Student: The target is Peptidase M15.

Target sequence: MGGLRKKTEYRCDCPGYCDGWPCAMEPELLEKIEALRCYFGRPVIITSGVRCEARNEEVGGVNWSFHKRGCAADLYCPGVGVGDLAARAKDCGLNILPYYSSGYIHVEIIP

Starting minibinder: QNPAVRRALGLLRRARILFRRYSRLLEQGRPVSDEIVYKRIQEIADKIMAIPGVSKRLKRRIMKEIYALQTSFNDVLGKFHKANQ

Tutor: All structures and binding outcomes here are computed, not measured.

Student: The first mutant changes the binder by p.Asp34Leu, p.Tyr38Ile, p.Asp46Val and p.Gln70Trp. On the target, Asp34 hydrogen-bonds to Tyr100 and Ser101, Tyr38 covers Leu97 through Tyr99, Asp46 bonds to Trp64, and Gln70 to Asn95 and Ile96. What happens to affinity?

Tutor: Predicted affinity drops sharply below the start, with no reliable pose. Removing so many polar contacts together may be responsible.

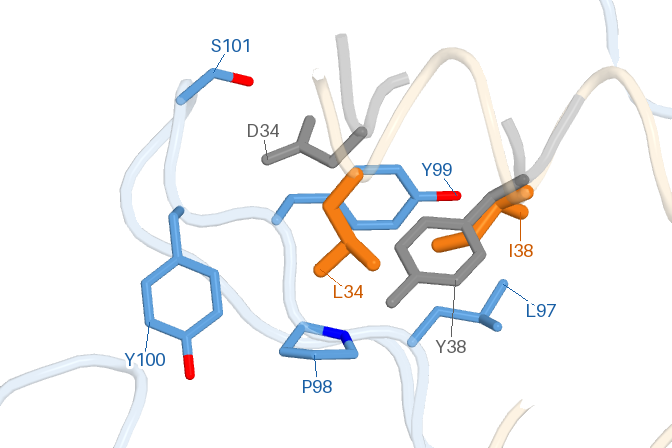
Edits p.Asp34Leu and p.Tyr38Ile on the earlier pose, with old side chains gray, new ones orange and target Leu97 through Ser101 blue. The close-ups each come from a single predicted structure, whose polar contacts are dashed; the discussion ignores those that don't recur across predictions.

Student: Binder Leu77 rests against target Tyr100. Should p.Leu77Tyr go into affinity maturation?

Tutor: No; it badly undermines predicted binding. The placement becomes uncertain, perhaps because the larger ring crowds that target loop.

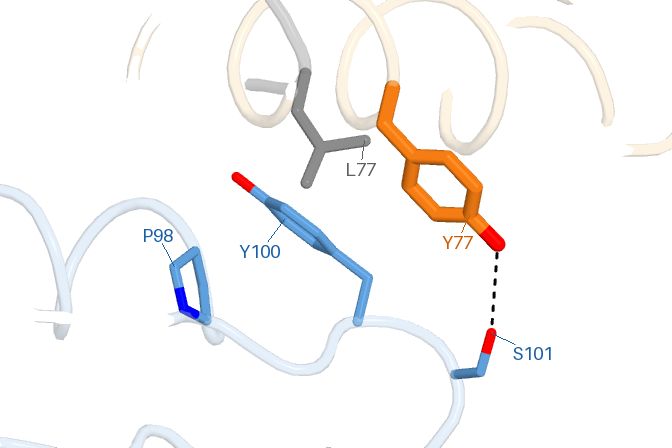
Edit p.Leu77Tyr beside target Pro98, Tyr100 and Ser101.

Student: Binder Gly78 grazes target Tyr100. Tell me whether p.Gly78Val gains or loses affinity.

Tutor: It loses much of its predicted affinity. Valine still only grazes that ring, while contacts shift elsewhere, including binder Gln70 losing its hydrogen bonds. Branching beside the backbone may suit this helix poorly.

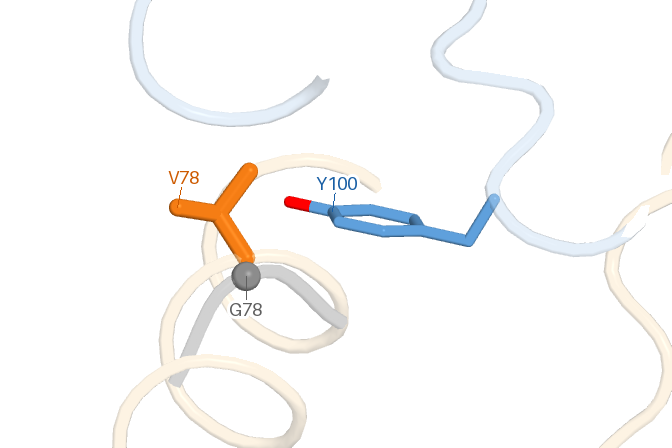
Edit p.Gly78Val beside target Tyr100.

Student: Would binding be better or worse after p.Lys39Leu, p.Gln42Val, p.Tyr67Leu and p.Thr71Trp? On the target, Lys39 bonds to Gly60, Gln42 touches Val62, Tyr67 covers Asn95 and Ile110, and Thr71 brushes Lys90.

Tutor: Worse, as modelled. The tryptophan reaches target Lys90 and Ile96, but the Gly60 and Ile110 contacts disappear, possibly outweighing that gain.

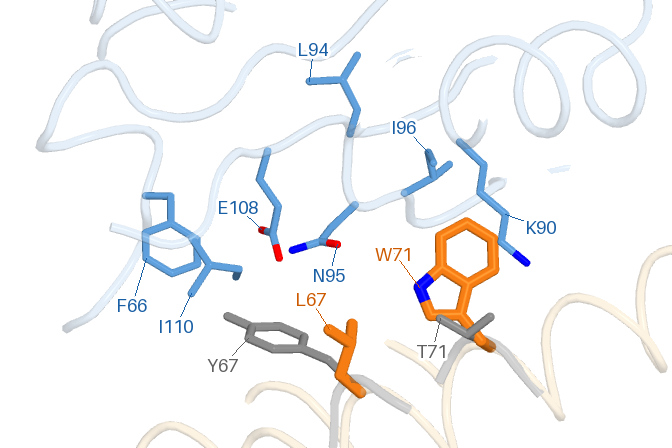
Edits p.Tyr67Leu and p.Thr71Trp near target Lys90, Asn95, Ile96 and Ile110.

Student: I only have budget for improvements. Does p.Glu35Met with p.Lys39Leu, p.Asp46Asn and p.His81Phe qualify? The old residues meet target Ser102, Gly60, Trp64 and Tyr100, respectively.

Tutor: It doesn't; predicted binding plunges and no dependable pose emerges. Lost hydrogen bonds could explain it, but no edit is isolated.

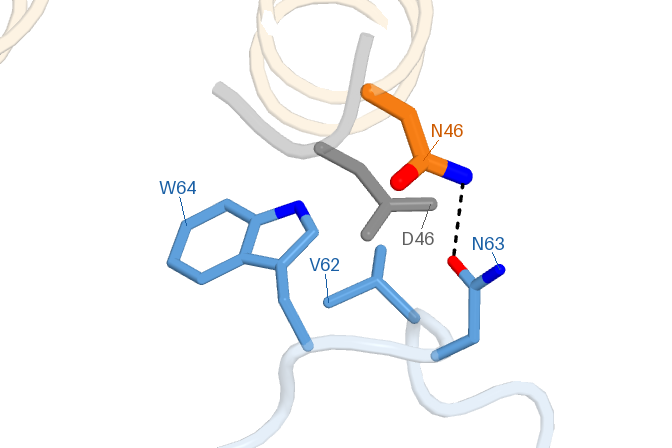
Edit p.Asp46Asn beside target Val62, Asn63 and Trp64.

Student: Binder Lys39 hydrogen-bonds to target Gly60's backbone. Is the p.Lys39His mutant stronger than the running best?

Tutor: No, it is predicted to be equivalent. Histidine merely skims that glycine, and binder Gln70 loses its bond to target Asn95, so both bonds seem dispensable.

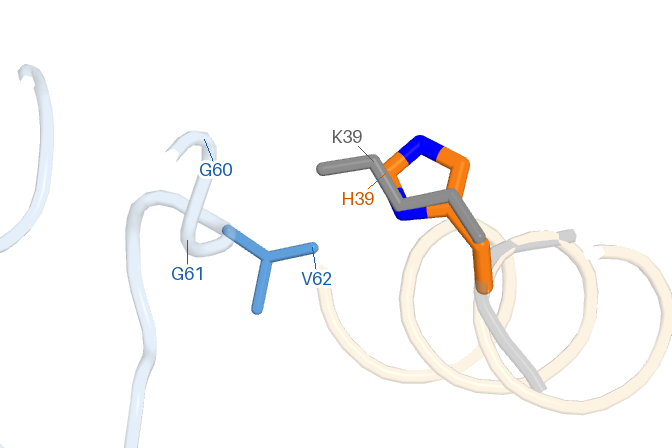
Edit p.Lys39His beside target Gly60 through Val62.

Student: Binder Tyr38 lies against target Leu97, Pro98 and Tyr99. What does p.Tyr38Phe do to affinity?

Tutor: It raises predicted affinity, making this the running best. Phenylalanine keeps those contacts, although binder Gln70 loses its hydrogen bonds. This largely nonpolar patch probably prefers a ring without a hydroxyl, which is costly to remove from water.

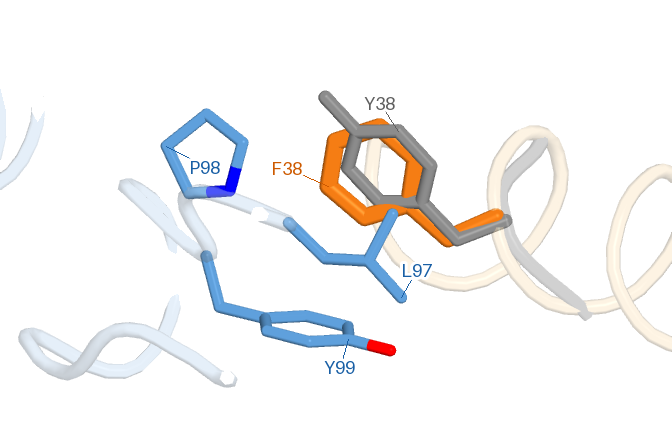
Edit p.Tyr38Phe beside target Leu97 through Tyr99.

Student: Should p.Asp34Asn, p.Phe38Tyr, p.Tyr67Asn and p.Gln70Met go into maturation? Binder Asp34, Phe38 and Gln70 line target Leu97 through Ser101, while binder Tyr67 now bonds to target Glu108.

Tutor: No; computed binding suffers greatly, leaving no trustworthy pose. Restoring the hydroxyl at 38 and removing the ring at 67 may both contribute.

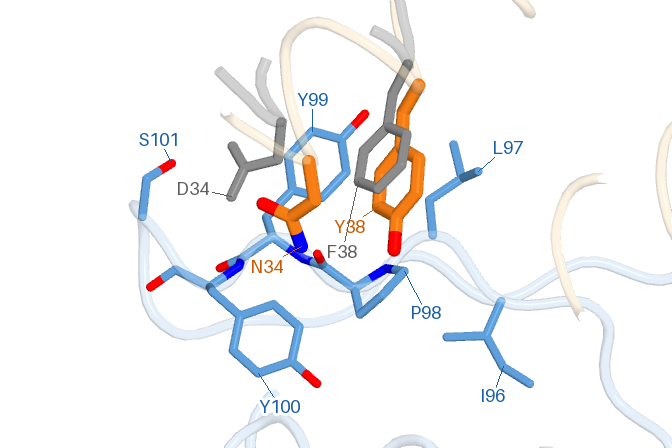
Edits p.Asp34Asn and p.Phe38Tyr on the earlier pose, near target Ile96 through Ser101.

Student: Does combining p.Glu27Arg, p.Gln42Leu and p.Leu58Met gain or lose affinity? Only Gln42 steadily touches the target, at Val62 and Leu97.

Tutor: Neither; predicted affinity is about unchanged. Binder Leu42 keeps both contacts, suggesting the amide is unnecessary, and the other two still lack steady partners.

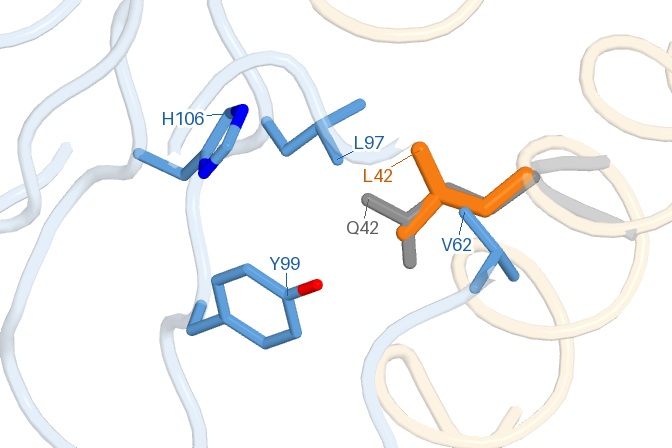
Edit p.Gln42Leu near target Val62 and Leu97.

Student: Binder Asp46 touches target Val62 and bonds to the backbone of Asn63 and Trp64. Better or worse after p.Asp46Leu?

Tutor: Worse, the prediction says. Leucine touches the latter two without hydrogen bonding, and binder Lys39 loses its bond too. This loop's backbone probably wants a polar partner.

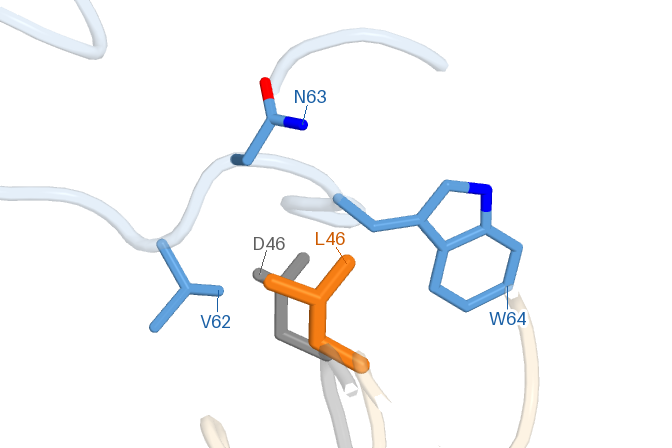
Edit p.Asp46Leu beside target Val62 through Trp64.

Student: Does p.Asp34Glu with p.Phe38Asn and p.His81Tyr qualify for my budget? All three old residues sit along target Leu97 through Ser101.

Tutor: It doesn't; expected binding falls steeply, and the binder cannot be placed reliably. Small, polar asparagine is probably a poor substitute for phenylalanine, though the other edits could matter.

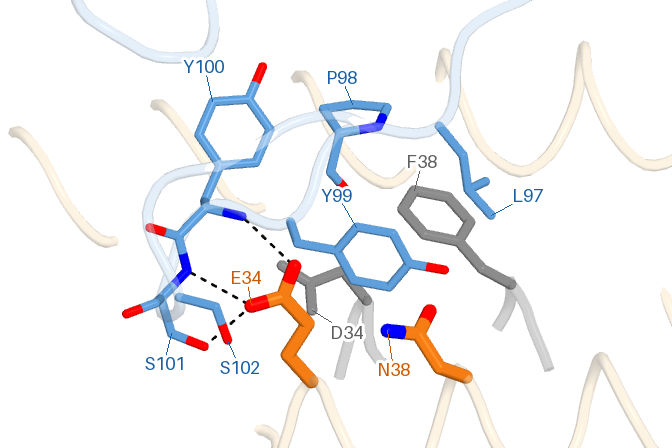
Edits p.Asp34Glu and p.Phe38Asn near target Leu97 through Ser102.

Student: Is the mutant with p.Asp34His, p.Phe38Tyr, p.Asp46Trp and p.Met49Asn stronger than the running best? The first two positions share target Tyr99, the others Trp64.

Tutor: No, it is predicted to be far weaker. Binder His34 and Trp46 keep some packing but lose the hydrogen bonds, and Asn49 disengages. Both target loops are probably held more loosely.

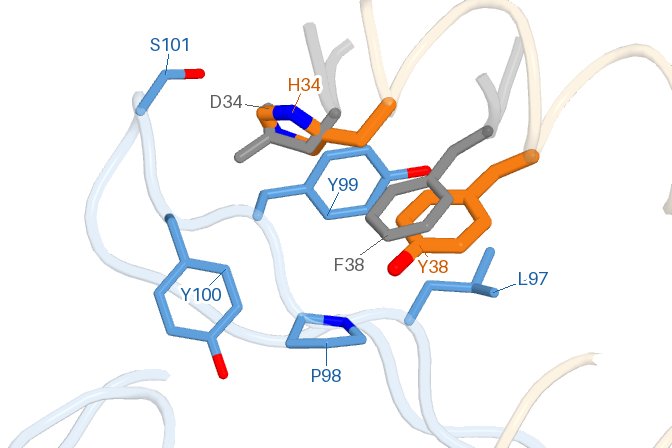
Edits p.Asp34His and p.Phe38Tyr near target Leu97 through Ser101.

Student: What do p.Phe38Arg, p.Lys39His, p.Glu43Lys and p.Tyr67Leu do to affinity? The old residues meet target Leu97 through Tyr99, Gly60, Val62 (faintly) and Glu108, respectively.

Tutor: They lower predicted affinity greatly, with no convincing pose. Putting charged arginine on a nonpolar patch is one plausible cause.

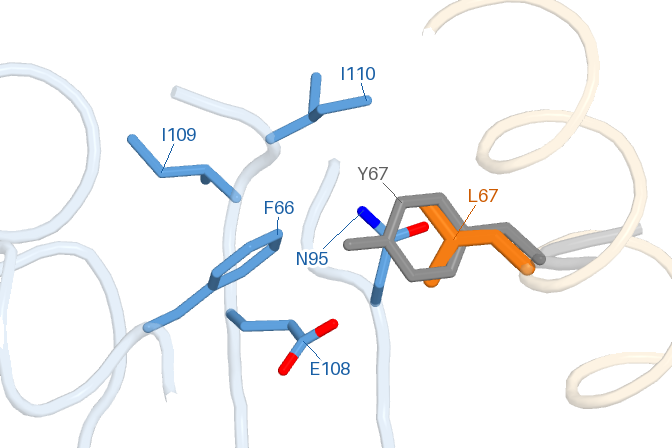
Edit p.Tyr67Leu on the earlier pose, near target Asn95, Glu108 and Ile110.

Student: Should p.Asp46Val go into maturation on its own? The aspartate bonds to target Asn63 and Trp64.

Tutor: No; it undermines modelled binding. Valine touches target Val62 and Trp64, but, as with leucine, packing apparently cannot replace the backbone hydrogen bonding.

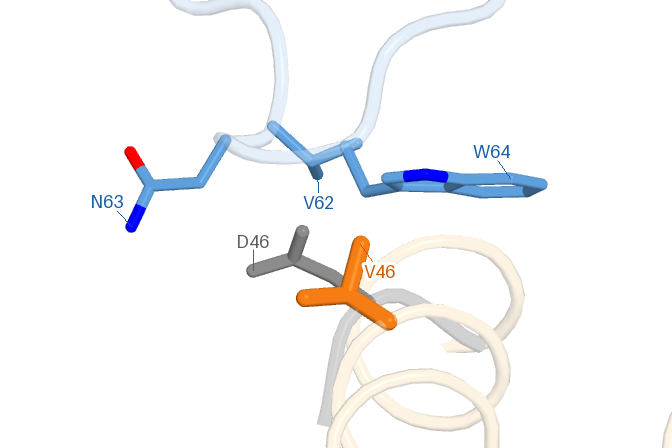
Edit p.Asp46Val beside target Val62 through Trp64.

Student: Tell me whether p.Gln42Leu, p.Asp46Ser, p.Thr71Asp and p.Lys79Ala together gain or lose affinity. On the target, Gln42 touches Val62 and Leu97, Asp46 holds Val62 through Trp64, Thr71 meets Lys90, and Lys79 has no steady partner.

Tutor: They gain predicted affinity, and all four join the running best. Serine keeps the backbone bond to target Trp64, leucine keeps its predecessor's contacts, and aspartate puts negative charge beside target Lys90. That attraction may help, but no single edit can take credit.

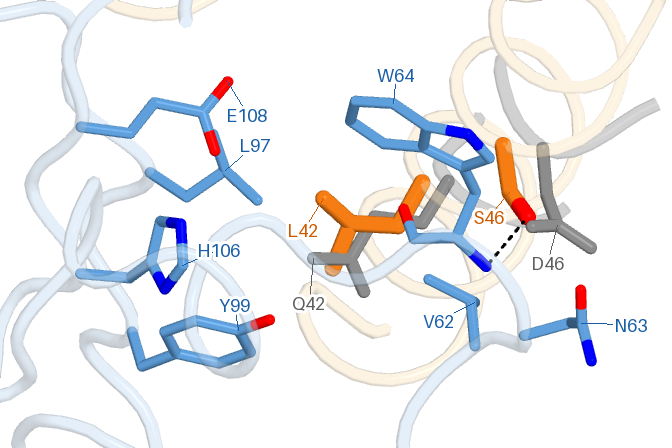
Edits p.Asp46Ser and p.Gln42Leu near target Val62, Trp64 and Leu97.

Student: Better or worse after p.Ala45Lys, p.Ala68Pro and p.Gly78Phe? Neither alanine steadily contacts the target, and the glycine brushes its Tyr100.

Tutor: Better, as predicted, so all three carry forward. Binder Lys45 and Asp71 form salt bridges with target Glu108 and Lys90, and the phenylalanine lies on target Gly83, which valine did not reach. Charge pairing and added packing probably help. The proline makes no steady contact, so its role is unclear.

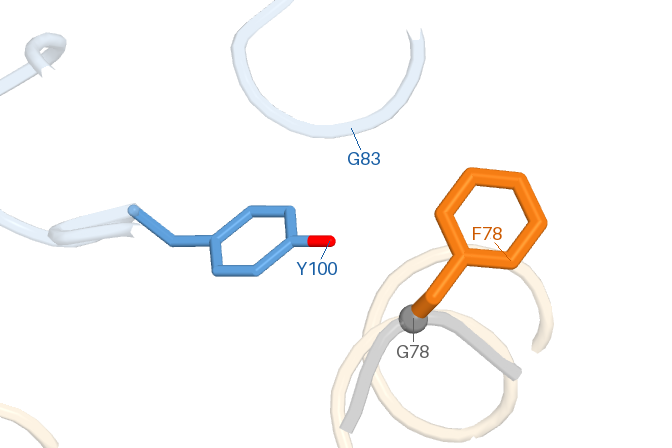
Edit p.Gly78Phe near target Gly83 and Tyr100.

Student: Does p.Glu43Phe with p.Ser46Tyr and p.Met63Ala merit my budget? On the target, Glu43 skims Val62, Ser46 bonds to Trp64, and Met63 touches Phe66 and Ile110.

Tutor: It doesn't; predicted binding goes down. The tyrosine bonds to target His106 and Glu108, and the phenylalanine adds packing, but binder positions 46 and 34 lose their bonds to the target backbone. The added bulk may displace the helix.

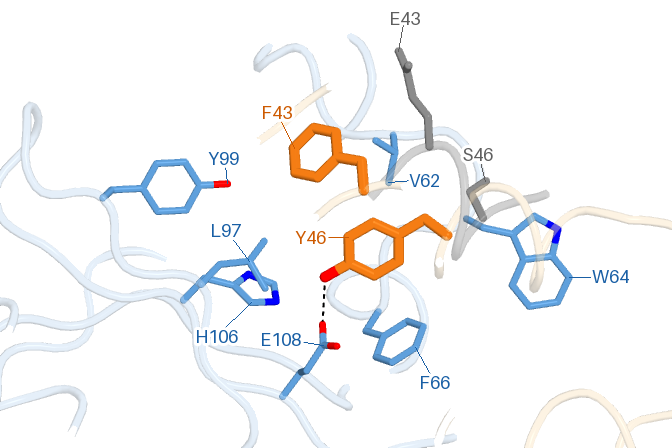
Edits p.Ser46Tyr and p.Glu43Phe near target Val62, Leu97, His106 and Glu108.

Student: Is the mutant with p.Asp34His, p.Lys56Thr, p.Met63Ile and p.Tyr67Trp stronger than the running best? The old residues meet target Tyr99 through Ser101, Pro111 (faintly), Phe66 and Glu108, respectively.

Tutor: No, it is computed as equivalent, so the running best stays. Here histidine keeps the backbone bonds to target Tyr100 and Ser101. Tryptophan spreads onto target Gly93, Leu94 and Ile109, perhaps offsetting isoleucine's looser contact and the lost polar contacts.

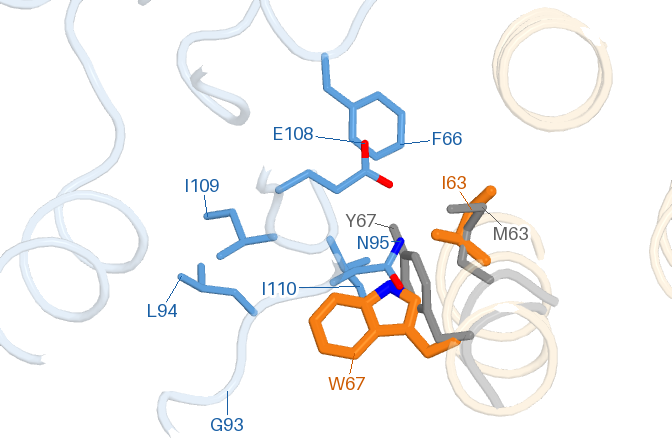
Edits p.Tyr67Trp and p.Met63Ile near target Phe66, Asn95 and Ile110.

Student: Which design is best overall?

Tutor: The one carrying p.Tyr38Phe, p.Gln42Leu, p.Ala45Lys, p.Asp46Ser, p.Ala68Pro, p.Thr71Asp, p.Gly78Phe and p.Lys79Ala. It is predicted to bind far better than the start, with a confidently modelled interface.

Final sequence: QNPAVRRALGLLRRARILFRRYSRLLEQGRPVSDEIVFKRILEIKSKIMAIPGVSKRLKRRIMKEIYPLQDSFNDVLFAFHKANQ

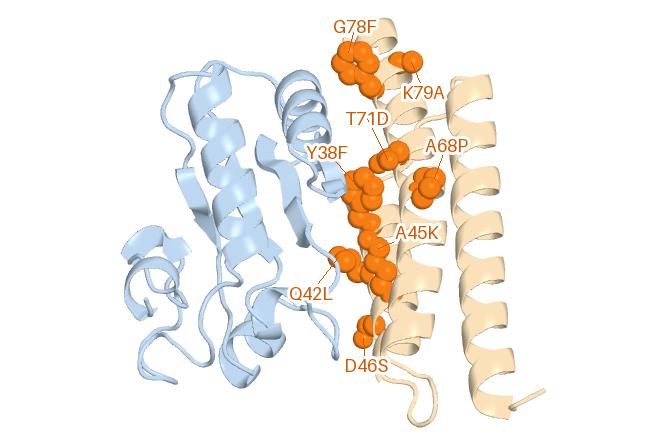
The final complex, with the target pale blue, the binder pale orange and changed side chains as orange spheres.

Student: What does this target want from a binder?

Tutor: The predictions favor two helices combining nonpolar packing with hydrogen bonds to the target's backbone. On one, binder Phe38, the only improvement isolated to one edit, covers target Leu97 through Tyr99. Position 34 suits a hydrogen-bonding partner for target Tyr100 and Ser101, and position 46 a small polar residue, aspartate or serine, for target Trp64.

On the other, they favor an aromatic at 67 against target Asn95 and Ile110, and leucine at 77 against target Tyr100. Binder Phe78 and the charged Lys45 and Asp71, facing target Glu108 and Lys90, look useful, though their support comes from combined edits.

They argue against leucine or valine at 46, tyrosine at 77, valine at 78 and, less directly, losing the ring at 38.